User: The target is small ribosomal subunit protein bS16, from bacteria: MPVRIRLQRAGRRNRPFYRVVVADSRSPRDGKYIEKIGYYDPIPDPAVIVIDEEKALKWLLIGAEPTDTVRSLLRKVGVWAKFAAIRDAREAERKRRKRQKKLAKAQAQQGGTVEAEQTAQPASDQTVQNTVQENQ

The starting binder is a 65-residue minibinder: GLSEKEKREILAVLDKKYDSYYAQGLEVAVDMQRYGANKKKWKKADSLYDQYDEVMAQADEVRRQ

Predicted starting complex, target first:
């Protein structure tokens, strides 16, 4: 939790607007930040929420923790749903690999009865980082 | 520092600048929300909101005079 995504207050007294920033959790709210990723203006109707999705996903996936308010903004603009889908897909794949490994171990213990339906080959488990679209 | 009359006059000028930079920045932000963002729009919004902050800082300094 050393890095957070939070609101930095700007604007006049009684006319708030905010930057959405990534900052060290120990930094003062209105102090130095690592990266600005958006703006939030609550005054208009509807409120203006603009968040750079690519930057937000990058920091969320690294483990930056949004405040409750920022999490609400991320939900409103659809970024949280995308982050959650990526996170859940990674967790499901980890569980699938675990189950596949356990099953293979169990088959070895049972003397090698071959069950053809066992697993689809998880084609992505070692080739996901294939950057072939990055032509050399 | 400054007389109260001088402060009021300077703050009135800065007040118009606040409103202008805020309105322009908001217009860009609304456009990004409605029609999509790009690098040019982000840079424009960033510049306008930075200028707004600078005018705020100038006003705070005038009030301390």

Where do they meet?

Model: The binder's two helices lie against target strands carrying F17, Y39, V48, V50, R19 and K36, and loops carrying R12, R15 and P44. All structures and binding effects here are computed estimates, untested by experiment. Each step makes replacements in the binder and is compared with the parent sequence, the best design so far.

User: Estimate whether Y49F improves, impairs or maintains binding.

Model: It likely impairs it greatly. The second-helix ring still rests on target F17 and Y39 without its hydroxyl, but binder L26 loses target P44 and binder Y52 loses target F17. The hydroxyl may matter indirectly, though the contacts don't show how.

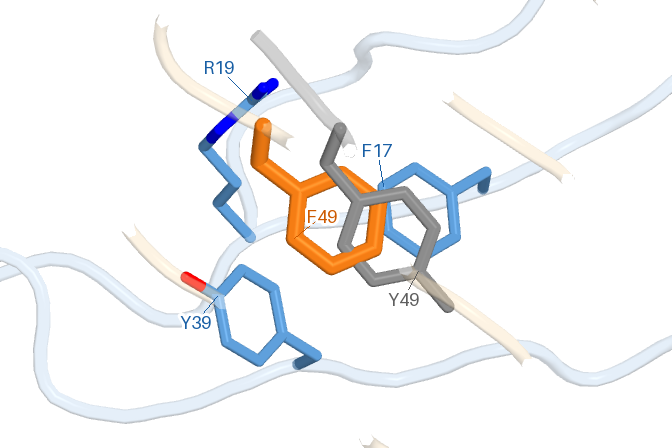
Y49F beside target F17, R19 and Y39, with the old side chain gray, the new one orange and target residues blue. These views use one predicted model apiece and draw its polar contacts as dashes; the text goes by what most predictions agree on, which may be fewer bonds.

User: True or false: Y18L+D19W+Q33F would cost the binder some binding.

Model: True, a large loss is predicted. In the parent, these first-helix residues supply packing and a salt bridge to target R12, plus contacts with target A47 and V48. The variant cannot be placed reliably, and no single replacement can be blamed.

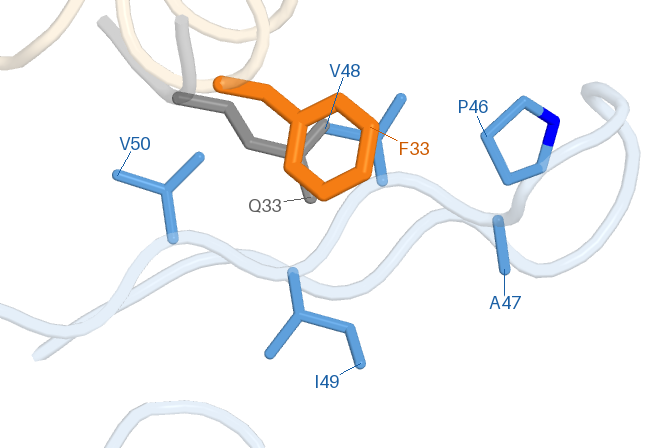
Q33F with target P46, A47, V48, I49 and V50.

User: Does A29L tend to improve or spoil binding?

Model: It tends to improve predicted binding. Alanine on the first helix only grazes target V48 and V50, while leucine packs against both and reaches target Y39, probably filling a hydrophobic gap. A29L enters the parent sequence.

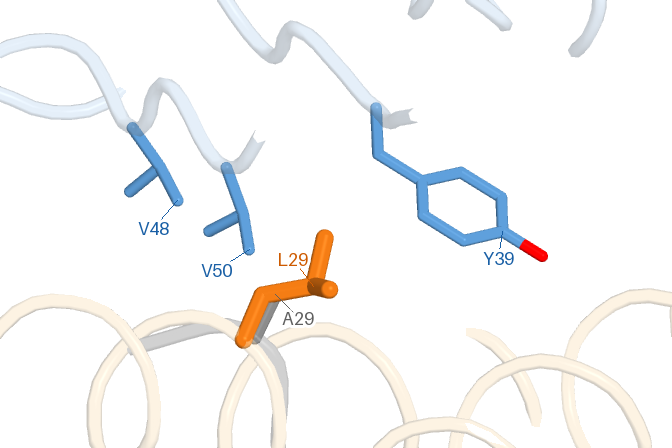
A29L with target Y39, V48 and V50.

User: Evaluate A45M+D46W+D53Q: better binder, worse or equivalent?

Model: A far worse binder, by prediction. The change removes salt bridges to target K36 and R19 and a hydrogen bond to target Y39, while adding bulk beside that ring. Any of these could matter, but the modeled pose is too uncertain to say.

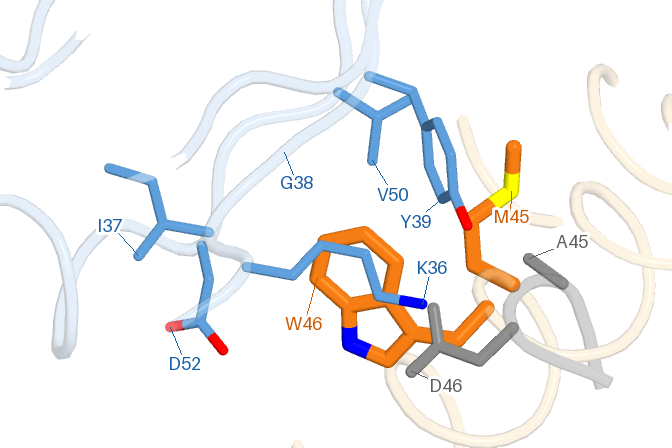
D46W and A45M near target K36, Y39 and V50.

User: Estimate the effect of L29I on binding.

Model: It likely maintains it. Isoleucine covers the same target Y39, V48 and V50, with some reshuffling of neighboring contacts, so either branched shape seems to fit. The parent keeps leucine.

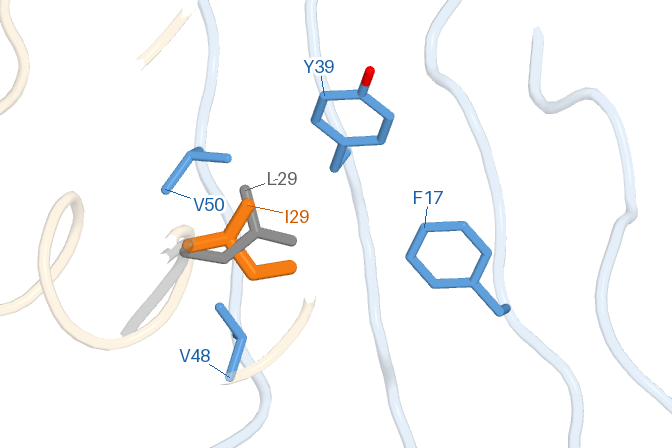
L29I with target F17, Y39, V48 and V50.

User: True or false: D15N would weaken binding.

Model: False; predicted binding is retained. The first-helix aspartate has a salt bridge and a backbone hydrogen bond to target R12, whereas asparagine makes no lasting contact. That charge pair appears dispensable, though D15 stays.

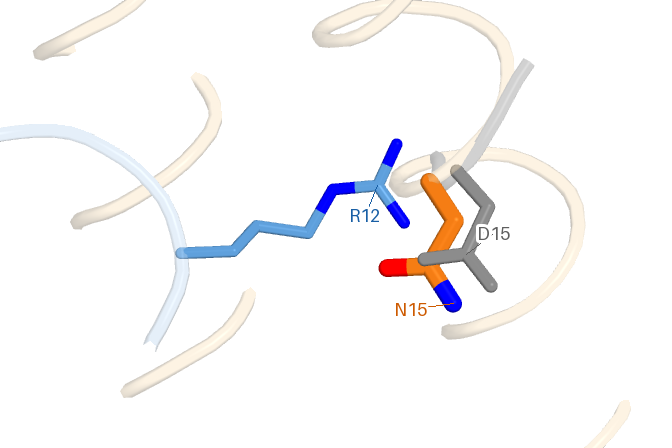
D15N with target R12.

User: Does K16A+Y18A+Q65N help or hurt?

Model: It is predicted to help, and all three are carried forward. Binder positions 16 and 65 have no stable target contact before or after. Y18A gives up a hydrogen bond and most of its packing with target R12, while binder D15 now packs there. These contacts neither explain the gain nor single out a replacement.

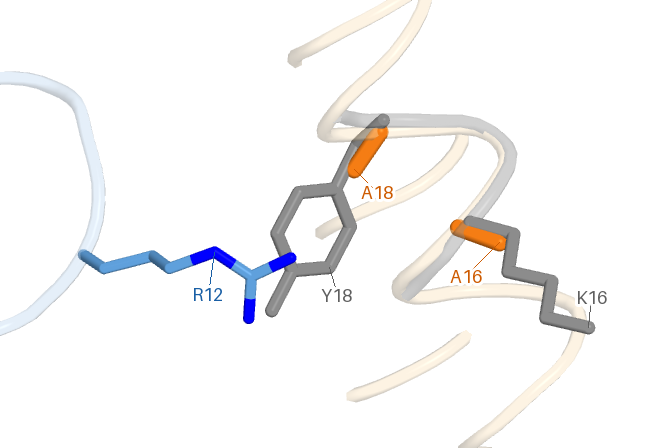
Y18A and K16A with target R12.

User: Evaluate L26Y against the parent sequence.

Model: A much worse binder in the model. Leucine on the first helix fits against target D41, P44 and V48, and tyrosine keeps only the last two. A long, rigid ring may suit this spot poorly.

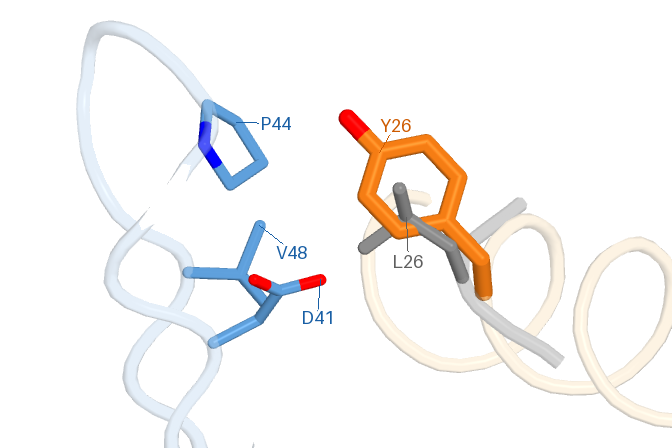
L26Y with target D41, P44 and V48.

User: Estimate whether L29A improves, impairs or maintains binding.

Model: It likely impairs it. Going back to alanine loses target Y39 and leaves only glancing contact with V48 and V50, which supports the idea of a gap that needs filling. The salt bridge from binder D50 to target R19 also goes.

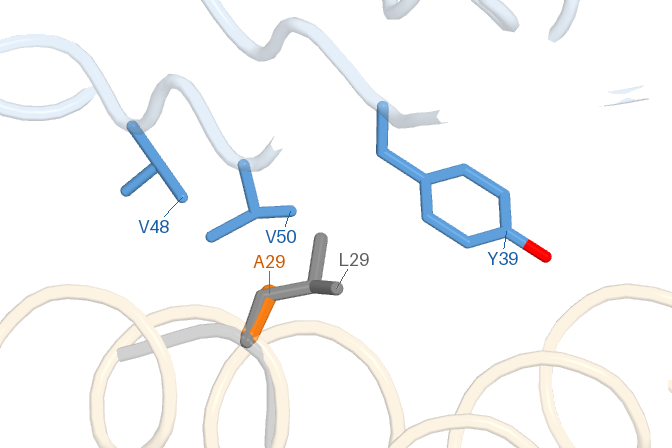
L29A with target Y39, V48 and V50.

User: True or false: D15Q+W42N+D53W would cost some binding.

Model: True, and the expected loss is large. In the parent, W42 on the second helix spans target G38, Y39, V50, I51 and D52, and the aspartates pair with target R12 and R19. Losing that broad ring is a plausible cause, but it is not isolated, and no dependable pose emerges.

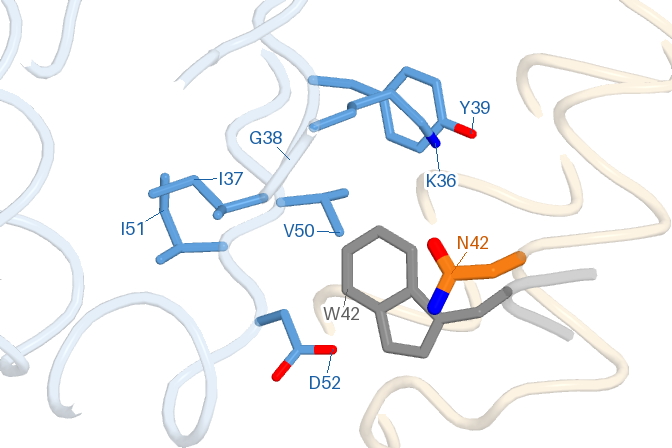
W42N with target G38, Y39, V50, I51 and D52.

User: Does L29R+Q33N+Y52F tend to improve or spoil binding?

Model: It tends to spoil predicted binding badly. Arginine puts a charge among target F17, Y39 and V50, which may be costly. Asparagine keeps the hydrogen bond to target I49's backbone, but neither new residue packs on V48. Phenylalanine keeps target G11 while losing F17 and the bond to R12's backbone. Their effects cannot be separated.

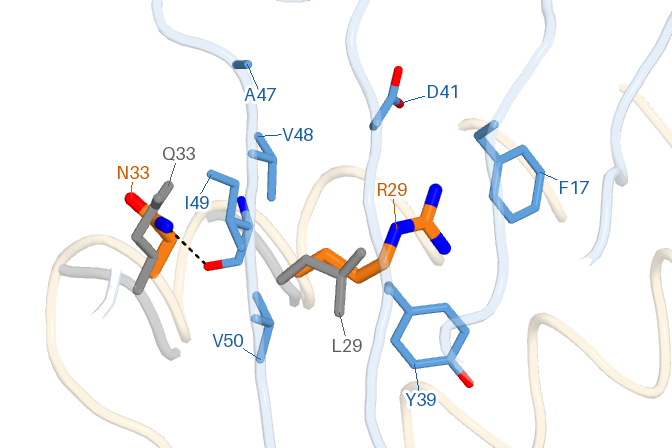
L29R and Q33N near target F17, Y39, V48, I49 and V50.

User: Evaluate Y22F: better, worse or equivalent?

Model: Equivalent, as modeled. This first-helix ring loses its hydrogen bonds to target R15 and D41 but still packs against R15 and F17, suggesting that the ring matters more than the hydroxyl. Y22 remains.

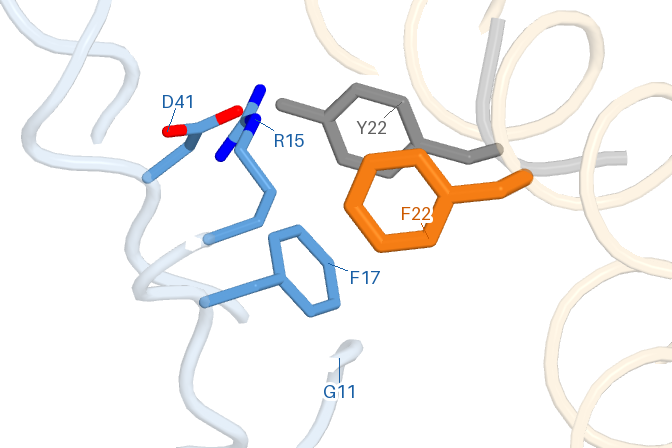
Y22F with target G11, R15, F17 and D41.

User: Estimate what Y52I does to binding.

Model: It likely improves it. Isoleucine on the second helix keeps target F17 but gives up G11 and the hydrogen bond to R12's backbone. Binder Y22 trades its bond to target D41 for bonds to the backbone of R12 and R15, so the smaller residue may let it settle against that loop. Y52I joins the parent sequence.

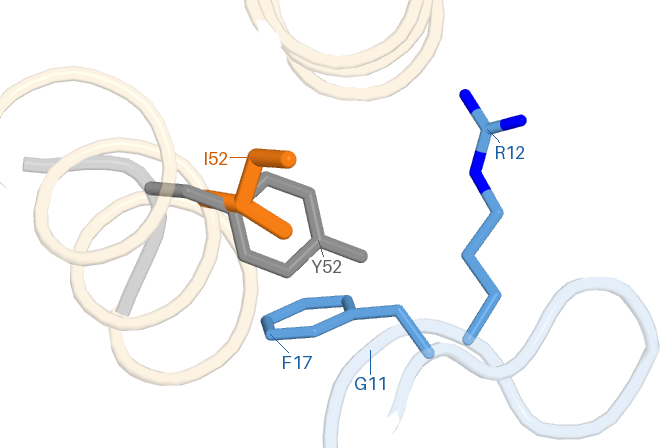
Y52I with target G11, R12 and F17.

User: True or false: Q33L would lose some binding.

Model: False; binding is expected to hold. A hydrogen bond to target I49's backbone gives way to packing on V50, apparently an even trade. The parent keeps Q33.

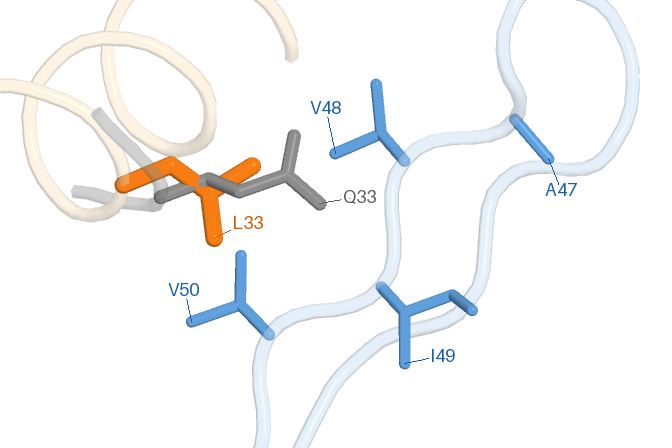
Q33L with target A47, V48, I49 and V50.

User: Is D19F helpful or harmful?

Model: Harmful to predicted binding. The salt bridge to target R12 is replaced by a ring that hardly reaches it, and binder D15 loses its backbone hydrogen bond there too. This charge pair seems more valuable than the one at binder position 15.

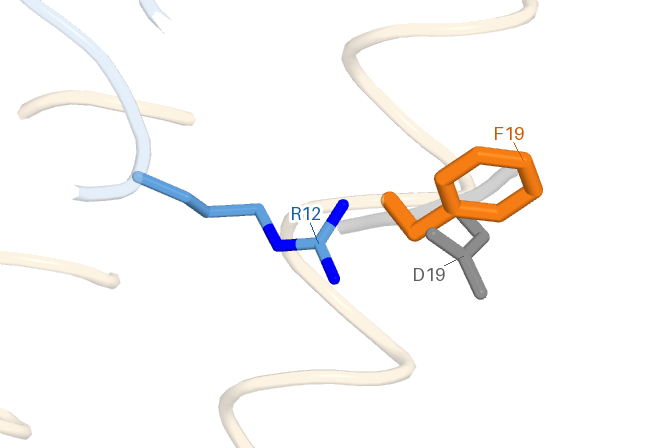
D19F with target R12.

User: Evaluate M32S as a binder.

Model: It is predicted to be far worse. Both residues touch target V50 from the first helix, so the contacts alone don't account for the drop. Small, polar serine may bury that hydrophobic surface less well than methionine.

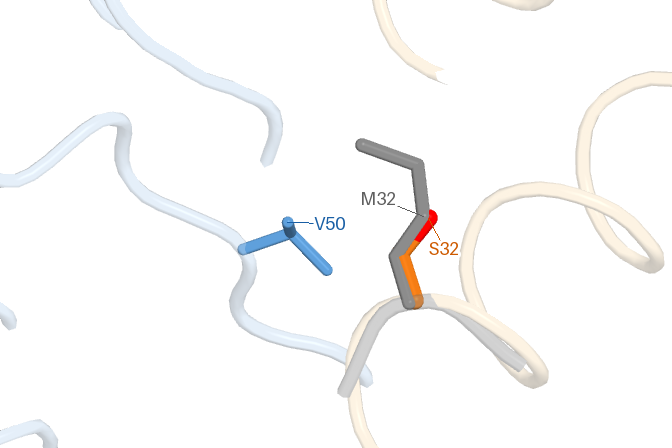
M32S with target V50.

User: Estimate whether A45L improves, impairs or maintains binding.

Model: It likely impairs it. Leucine on the second helix packs against target Y39, which alanine only brushes, but binder L29 loses Y39 and binder L26 loses target V48. The extra bulk seems to displace more useful packing.

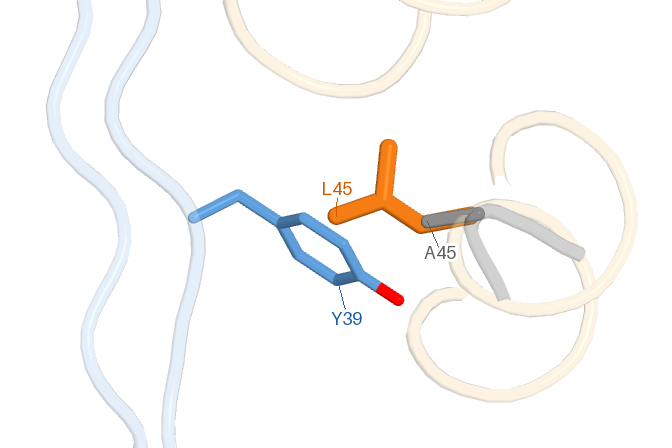
A45L with target Y39.

User: True or false: A18Y would weaken binding.

Model: False; computed binding is about the same. The restored tyrosine packs on target G11 and R12 and bonds to the backbone of R12 and R15, while binder Y22 loses those same bonds. The two tyrosines appear to compete for one role. A18 stays.

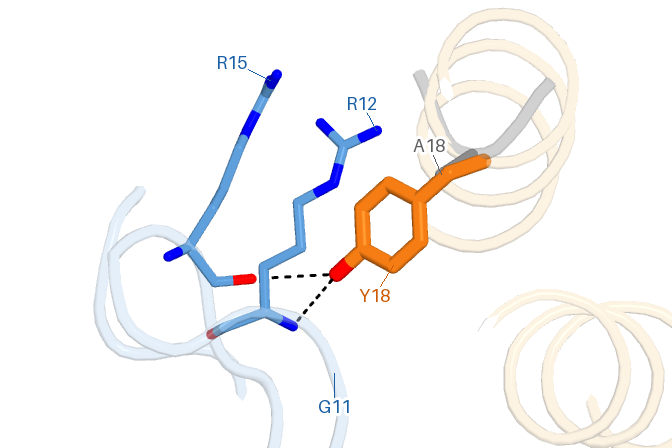
A18Y with target G11, R12 and R15.

User: Does Y22W tend to improve or spoil binding?

Model: It tends to spoil it in the prediction. Tryptophan adds packing on target G11 but loses the backbone hydrogen bonds to R12 and R15, and binder L26 comes away from target P44 and V48. Since phenylalanine is tolerated in an earlier parent despite similar losses, ring size is a plausible cause, though an uncertain one.

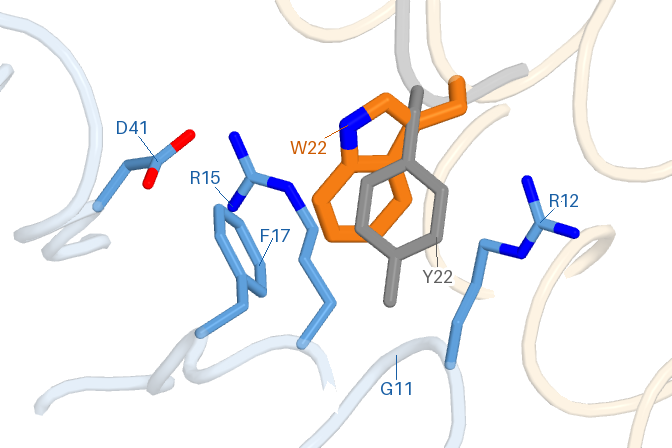
Y22W with target G11, R12, R15, F17 and D41.

User: Which design is best overall, and what does this target want?

Model: The best carries K16A+Y18A+A29L+Y52I+Q65N. It is predicted to bind far better than the start, with a confidently modeled interface.

Its sequence is: GLSEKEKREILAVLDAKADSYYAQGLEVLVDMQRYGANKKKWKKADSLYDQIDEVMAQADEVRRN

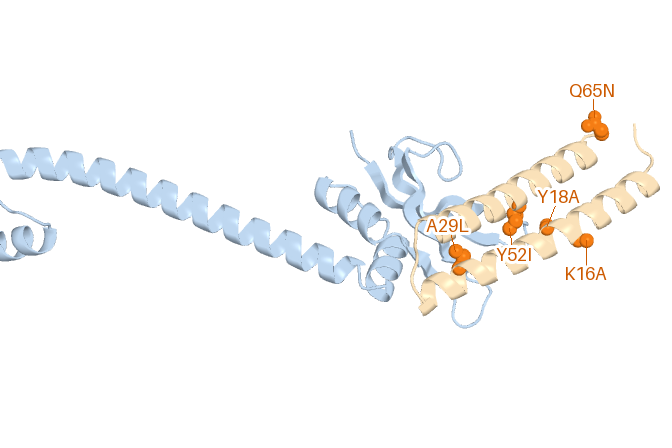
The final complex, target pale blue and binder pale orange, with side chains that differ from the start as orange spheres.

The predictions favor well-fitted hydrophobic packing across target Y39, V48 and V50: leucine or isoleucine at binder position 29, leucine at 26 and methionine at 32. Binder W42 also covers this patch, though it is never changed alone. Around target F17, they favor tyrosine at binder position 49, isoleucine over tyrosine at 52, and tyrosine or phenylalanine at 22.

Among the charges, they favor binder D19 facing target R12. Binder D46, D50 and D53 pair with target K36 and R19, but their individual worth is untested. Binder positions 15, 18 and 33 tolerate some variation.

The predictions argue against shrinking binder positions 29 or 32, removing the hydroxyl at 49, putting phenylalanine at 19, or adding bulk at 22, 26 or 45, where a larger side chain can cost more than it gains.